# Side-chain changes in a minibinder against phenylacetaldehyde dehydrogenase

Target, phenylacetaldehyde dehydrogenase from Pseudomonadota: MTEPHVAVLSQVQQFLDRQHGLYIDGRPGPAQSEKRLAIFDPATGQEIASTADANEADVDNVVMSAWRAFVSRRWAGRLPAERERILLRFADLVEQHSEELAQLETLEQGKSIAISRAFEVGCTLNWMRYTAGLTTKSRVKRWTCRFPYPRGRVIRPGRVRAVGVVAGIVPWNFPLMIGMWKVMPALAAGCSIVIKPSETTPLTMLRVAELASEAGIPDGVFNVVTGSGAVCGAALTSHPHVAKISFTGSTATGKRYCQNCC

Starting binder: SGFLDGYSPEEVEEAIERIRELLEELRRYVEEHITDPEFRRFLKFMLDAIEKVINSEDGKNVRVLIDMIEVLGFLIEAH

Modelled complex:
């Protein structure tokens, strides 16, 4: 096998070179914190980007962006058919940028480009279109109600009523796919969302937030806060306007199989 | 082991075979118990994607495979 390599697209390199921060009020924005997180390519050990290391005040600002978007009803007040059209356009933009996103995933997380293309991007696109298509259907009620947000109210898909601001805390191993698993049901239900990607793998969520704005998702509906899990997680879980918190990453059958085989 | 370290090549191959067996069991479960045809089609796409990774030269990353299966199991339980 020839070792996979990433022939880095110029737009990917340009994205890496930016001074990243929060995604807030529909645009990139600086944190109040002066602290930075370095983002490393696991394959080379080299720093490839940097972003904000948000403090508690930054988390509050991002949650308040989501809250203003929610209470204004700029997303929750749209017809479900309009939300569906915008979410399908969002999926189309992700597809158009699929190689860019696959490269960002591989660079920040370390999986092969083949896995990033086929699994991360491929499963993400399928999920995006599935959840967008459910926005207007009665079956969405039952399905979203069963989606596990273990530290908060369950989002009910068939009741196209937003429950408020959702916080999604994303692990490092599948930043794009798991990030969008949390984003899309919240958006379909009319919620506003704050995503906190892992401090080691924030780049794909920052990029898809830009694509969400381009698709027509209103300012403040999809937000990203970058920072440590300790600081940002505590601030999100205690924030009075965060109606639901979604975590991923607990013991699973596959881990037990591998541990037992060893 | 009690460590988060990687596995020997022999342990990797054995773990992959156990994962293949689990995927076949999951395929049967999806066919027999998931009645929503759109959700069933989505789950089959995910199972196919995992199998493709397992059968590739990249498929020896046991950690990635475990995490894919954890995510799949989470979705099935949530339904």
């Amino acid at each position: 096998m020839t070792e996979p390599h990433v022939a880095v697209l110029s737009q990917v390199q340009q994205f890496l070179d930016r001074q990243h921060g929060l995604y807030i009020d529909g645009r990139p924005g600086p944190a109040q914190s002066e602290k930075r997180l370095a983002i490393f390519d696991p394959a080379t050990g080299q720093e490839i980007a940097s972003t904000a290391d948000a403090n508690e005040a930054d988390v509050d600002n991002v949650v308040m962006s989501a809250w203003r978007a929610f209470v204004s009803r700029r997303w929750a007040g749209r017809l479900p058919a309009e939300r569906e059209r915008i979410l399908l356009r969002f999926a189309d933009l992700v597809e158009q940028h699929s190689e860019e996103l696959a490269q960002l995933e591989t660079l920040e997380q370390g999986k092969s480009i083949a896995i990033s293309r086929a699994f991360e991007v491929g499963c993400t696109l399928n999920w995006m279109r599935y959840t967008a298509g459910l926005t207007t259907k009665s079956r969405v009620k039952r399905w979203t109600c069963r989606f596990p947000y273990p530290r908060g109210r369950v989002i009910r898909p068939g009741r196209v009523r937003a429950v408020g601001v959702v916080a999604g805390i994303v692990p490092w191993n599948f930043p794009l796919m798991i990030g969008m698993w949390k984003v899309m049901p919240a958006l379909a239900a009319g919620c506003s969302i704050v995503i906190k990607p892992s401090e080691t793998t924030p780049l794909t969520m920052l990029r898809v937030a830009e694509l969400a704005s381009e698709a027509g998702i209103p300012d403040g509906v999809f937000n990203v806060v970058t920072g440590s899990g300790a600081v940002c997680g505590a601030a999100l879980t205690s924030h009075p306007h965060v109606a639901k918190i979604s975590f991923t990453g607990s013991t699973a059958t596959g881990k037990r199989y591998c541990q037992n085989c060893c | 082991s009690g460590f988060l370290d990687g596995y020997s090549p022999e342990e990797v191959e054995e773990a992959i075979e156990r994962i293949r067996e689990l995927l076949e069991e999951l395929r049967r479960y999806v066919e027999e118990h998931i009645t929503d045809p759109e959700f069933r089609r989505f789950l089959k796409f995910m199972l196919d994607a995992i199998e493709k990774v397992i059968n590739s030269e990249d498929g020896k990353n046991v950690r990635v495979l475990i995490d894919m299966i954890e995510v799949l199991g989470f979705l099935i339980e949530a339904h």

All structures and binding effects described here are computed predictions, not measurements.

## Variant 1: R28A/D67Q

The starting binder is our first reference. Its R28, in helix 1, has no lasting contact with the target, while D67, in helix 3, hydrogen-bonds to target N173 and rests against N173 and F174.

The result is a predicted gain, and this variant becomes the reference. Q67 gives up N173 but keeps target F174, which binder V71 now also reaches. A neutral amide may suit this aromatic neighborhood better than a charge, although A28 could contribute without touching the target.

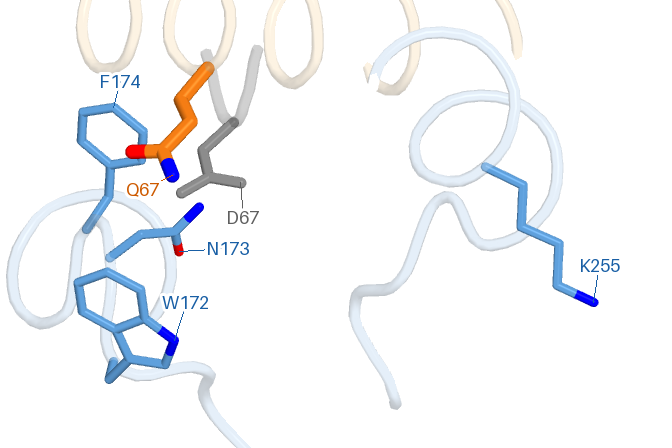
D67Q near target W172, N173, F174 and K255, with the old side chain gray, the new one orange and target residues blue. Here and below, any dashes link polar atoms that lie close in one sampled model; the discussion ignores those that don't recur across predictions.

## Variant 2: A49V

Binder A49, in helix 2, only grazes target A118, F119 and C123.

Valine is expected to help, and it is carried forward. V49 sits against target A118 and F119, and binder V71 picks up target I178. The extra methyl groups probably fill a hydrophobic space that alanine leaves open.

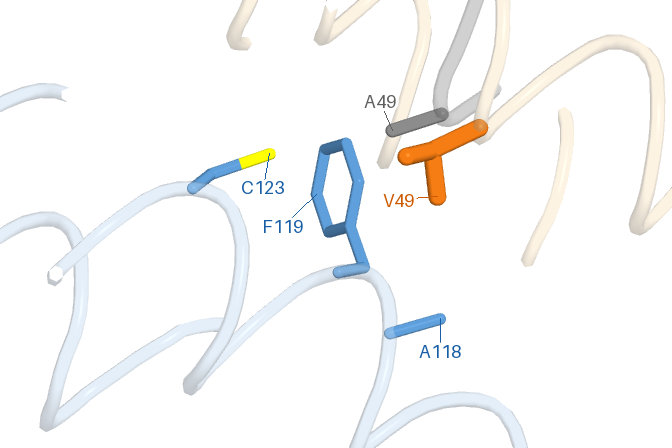
A49V beside target A118, F119 and C123.

## Variant 3: M46Y

In helix 2, binder M46 lies against target F119, C123 and W181.

Tyrosine brings a large predicted loss, so the reference stands. Y46 trades target W181 for M177, the binder shifts, and its I50 and V71 leave target F119. A rigid ring with a hydroxyl probably fits poorly where flexible methionine can adapt.

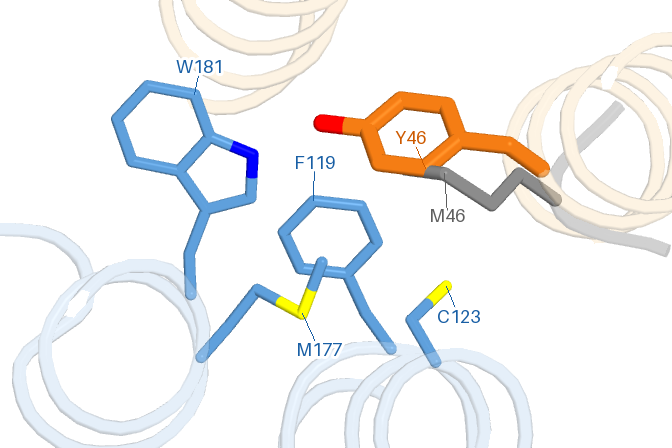
M46Y among target F119, C123, M177 and W181.

## Variant 4: F45L/Q67K

Binder F45, in helix 2, covers target G122, C123 and N126, while binder Q67 touches target F174.

The pair is expected to hurt badly and is dropped. No reliable arrangement of the complex emerges, so the new contacts are unknown. Either losing the flat ring or putting a charge beside target F174 could be responsible.

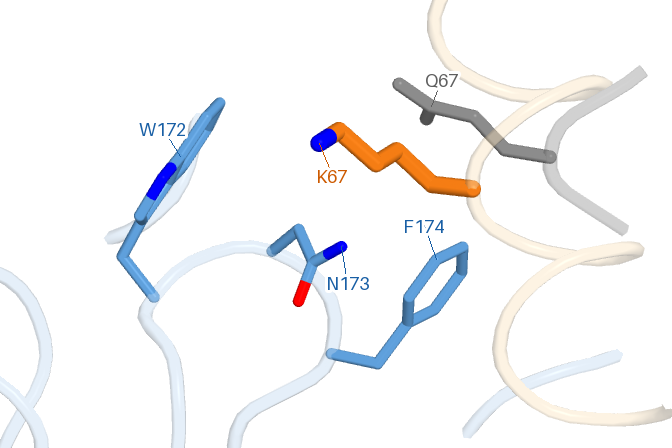
Q67K with target W172, N173 and F174.

## Variant 5: F39Y/I50L

Both changes fall in binder helix 2, where F39 touches target Y130 and W143, and I50 touches target F119.

A large predicted loss follows, and neither is kept. Both new residues retain these partners, and Y39 adds target W127, but the binder moves: its V71 leaves target W181 and its L75 leaves target W127. The added contacts may not make up for disturbed packing along helix 3.

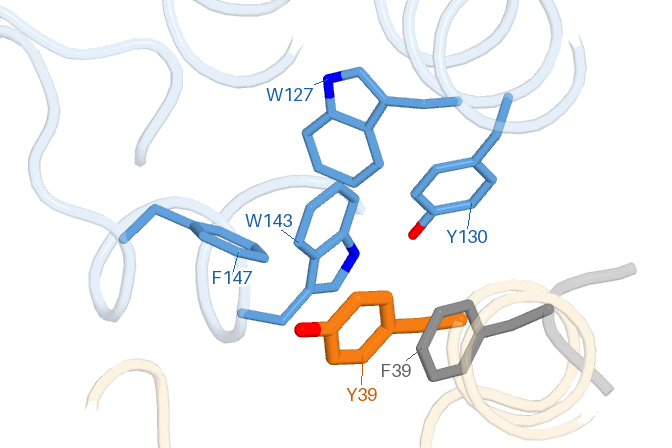
F39Y near target W127, Y130, W143 and F147.

## Variant 6: F39W/M46F

Binder F39 meets target Y130 and W143; two turns along the helix, M46 meets target F119, C123 and W181.

The predicted loss is large, leaving the reference unchanged. The binder cannot be placed with confidence. Crowding by the bulkier rings is plausible and would agree with M46Y, but neither change is tested alone.

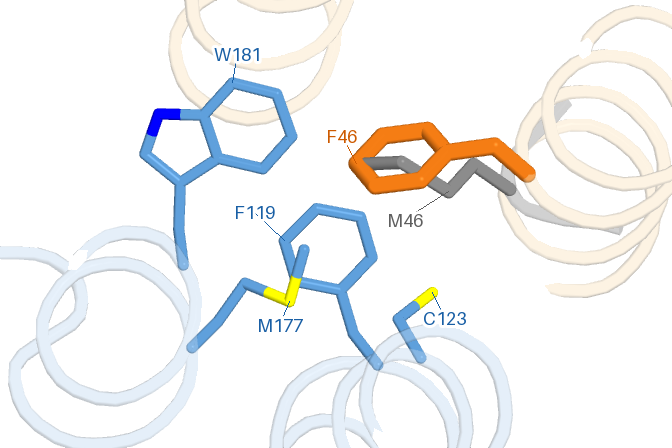
M46F with target F119, C123, M177 and W181.

## Variant 7: F42Q/L75I

Binder F42, in helix 2, contacts target N126 and W127. Binder L75, in helix 3, contacts target W127, W143 and W181.

Together these changes are expected to hurt severely, and both are discarded. The modelled complex is too uncertain to show contacts. Glutamine may be too polar for this aromatic patch, or isoleucine's branch near the backbone may fit poorly.

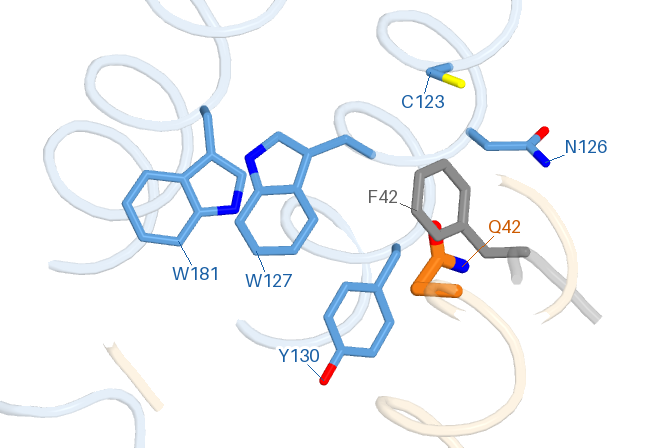
F42Q near target C123, N126, W127, Y130 and W181.

## Variant 8: D58T/L75M

From a binder loop, D58 hydrogen-bonds to target S112 and leans on I115. Binder L75 lies among target W127, W143 and W181.

This variant shows a predicted loss and is set aside. T58 only brushes the target, without the hydrogen bond, while M75 exchanges target W143 for M177. The missing polar anchor is a likely cost, though binder M46 also loses target W181.

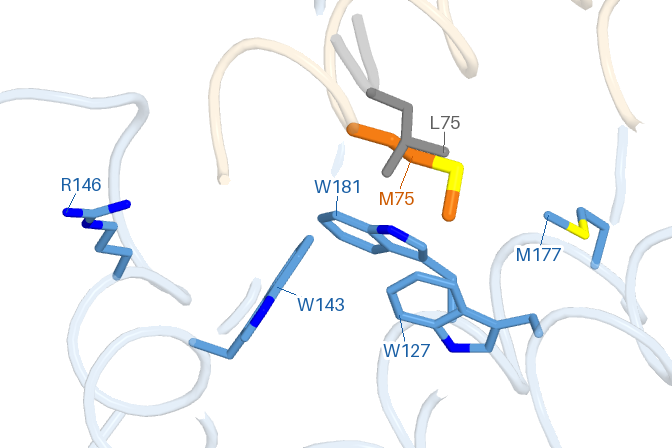
L75M among target W127, W143, R146, M177 and W181.

## Variant 9: F74I/L75M

Binder F74 touches target T248, next to binder L75 and its tryptophan partners.

Predicted binding is about the same, so the reference stays. I74 contacts target W181, and M75 keeps target W127 and W181. Methionine seems tolerable at 75, which points toward D58T as the problem in variant 8, unless I74 compensates here.

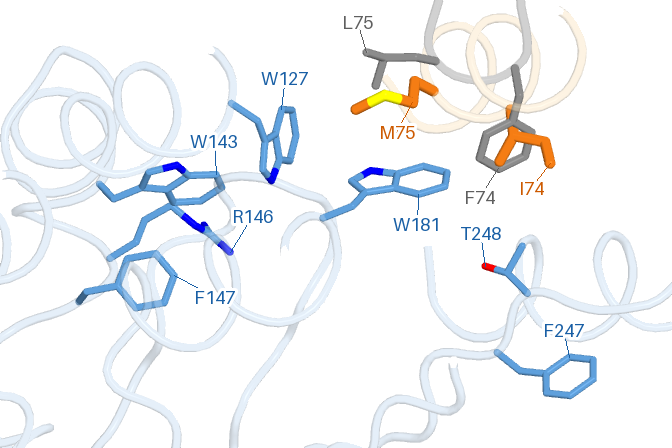
F74I/L75M with target W127, W143, R146, F147, W181, F247 and T248.

## Variant 10: A78T

At the end of helix 3, binder A78 rests on target F147.

The change is predicted to be neutral and is not adopted. T78 just skims target R146, while binder H79 gains a hydrogen bond to target Y130. These differences may offset each other, or the helix tip may matter little.

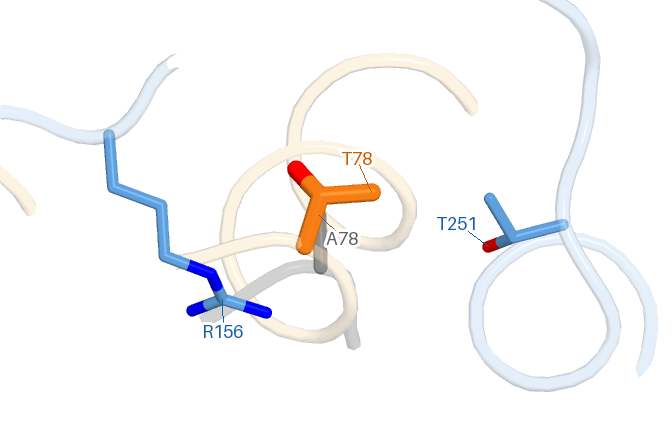
A78T with target R156 and T251, the old binder overlaid on the new pose.

## Variant 11: E38G/F42V

In binder helix 2, E38 lies against target Y130, and F42 against target N126 and W127.

The pair gives a predicted gain and enters the reference. G38 hardly reaches target Y130, but binder V42 and D36 now rest on that ring, and binder F39 gains target W127. Smaller side chains may let this end of the helix settle better, with valine staying hydrophobic where glutamine does not. Neither change can take the credit alone.

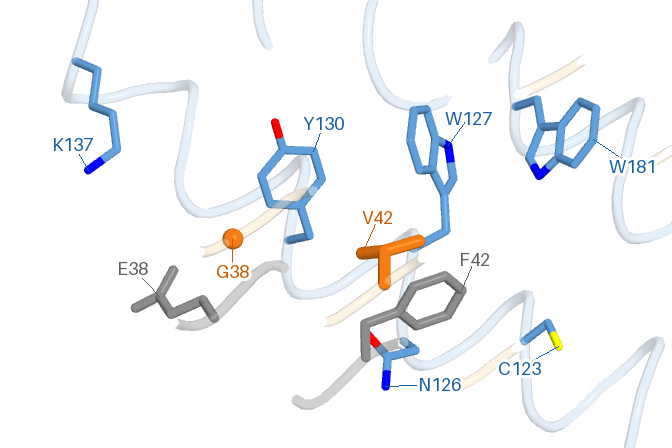
E38G/F42V near target C123, N126, W127, Y130, K137 and W181.

## Variant 12: M68L

Binder M68, in helix 3, bridges target F119 and F174.

Leucine is expected to hurt, so methionine stays. L68 holds no stable contact, the binder repositions, and its V71 and L75 lose partners. The shorter, branched side chain probably cannot span the two rings.

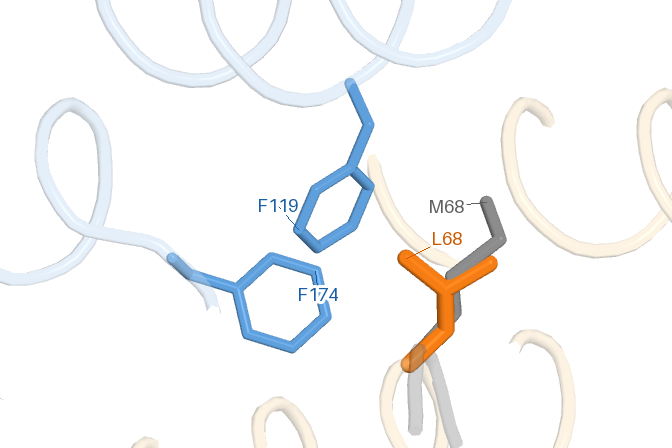
M68L beside target F119 and F174.

## Variant 13: H79D

H79, the binder's terminal residue, makes no persistent target contact in the reference.

Predicted binding is essentially unchanged, and histidine is retained. D79 also finds no steady partner, which probably explains why its charge matters little.

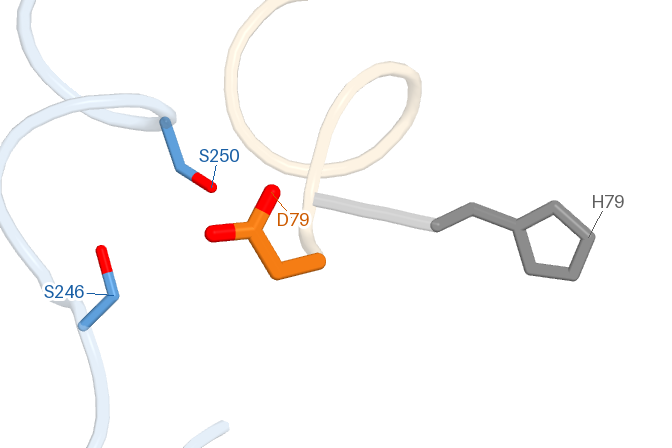
H79D with target S246 and S250, the old binder overlaid on the new pose.

## Variant 14: N61R/L75A

Binder N61 sits in a loop with no regular target partner, while binder L75 now touches target W127 and W181.

The outcome is a predicted loss, and the reference holds. R61 does not engage the target, A75 keeps only target W181, and binder V71 loses that same tryptophan. Alanine is probably too short for this site, though an indirect effect of R61 is possible.

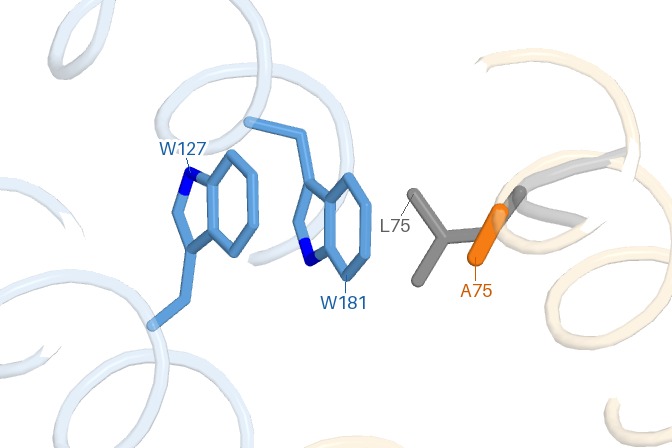
L75A beside target W127 and W181.

## Variant 15: I50L

Binder I50, which rests on target F119, now changes on its own.

Leucine is expected to hurt and is not kept. The binder shifts, and both its L50 and M46 lose target F119. Since leucine and isoleucine are isomers, shape is the likely cause. This change may also account for part of the predicted loss in variant 5.

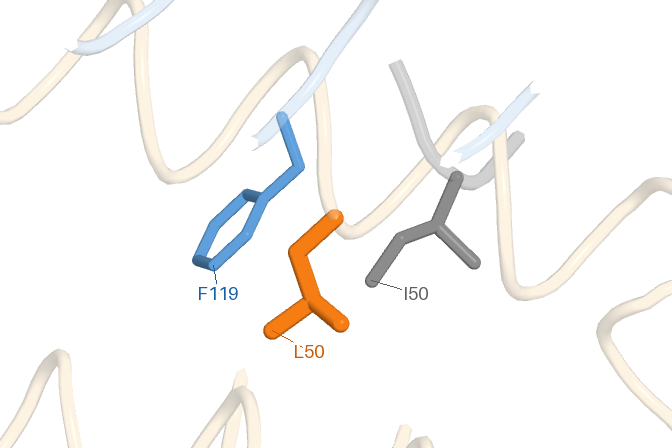
I50L beside target F119.

## The resulting design

The best design is variant 11, carrying R28A/E38G/F42V/A49V/D67Q. It shows a large predicted gain over the start, with a confidently modelled interface.

Final binder: SGFLDGYSPEEVEEAIERIRELLEELRAYVEEHITDPGFRRVLKFMLDVIEKVINSEDGKNVRVLIQMIEVLGFLIEAH

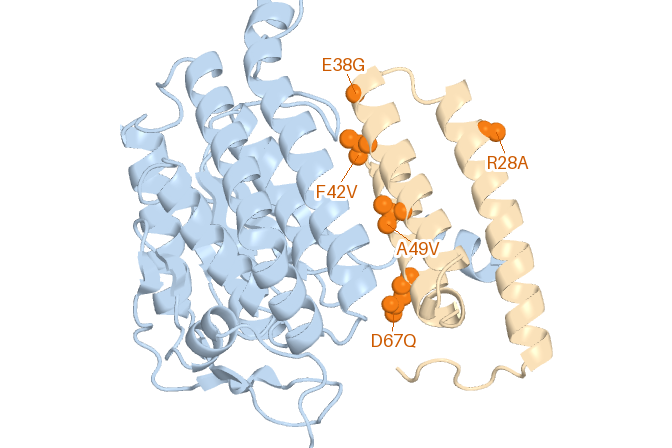
The whole final complex, with the target pale blue, the binder pale orange and side chains that differ from the start as orange spheres.

## What this target wants from a binder

The predictions favor a closely fitted hydrophobic face on binder helices 2 and 3. Around target F119, they prefer flexible methionines at binder 46 and 68, valine at 49 and isoleucine at 50. Binder V71 lies among target F119, F174, M177, I178 and W181, while binder 75 appears to need the reach of leucine or methionine to meet both target W127 and W181.

Evidence from paired changes is less direct. It favors keeping binder F39 and F45, placing small G38 and V42 near target Y130, setting neutral Q67 beside target F174, and preserving the hydrogen bond from binder D58 to target S112. Binder positions 78 and 79 appear tolerant.

The predictions argue against rings at binder 46 and leucine at 50 or 68. More tentatively, they discourage larger rings at 39, glutamine at 42, lysine at 67 and alanine at 75.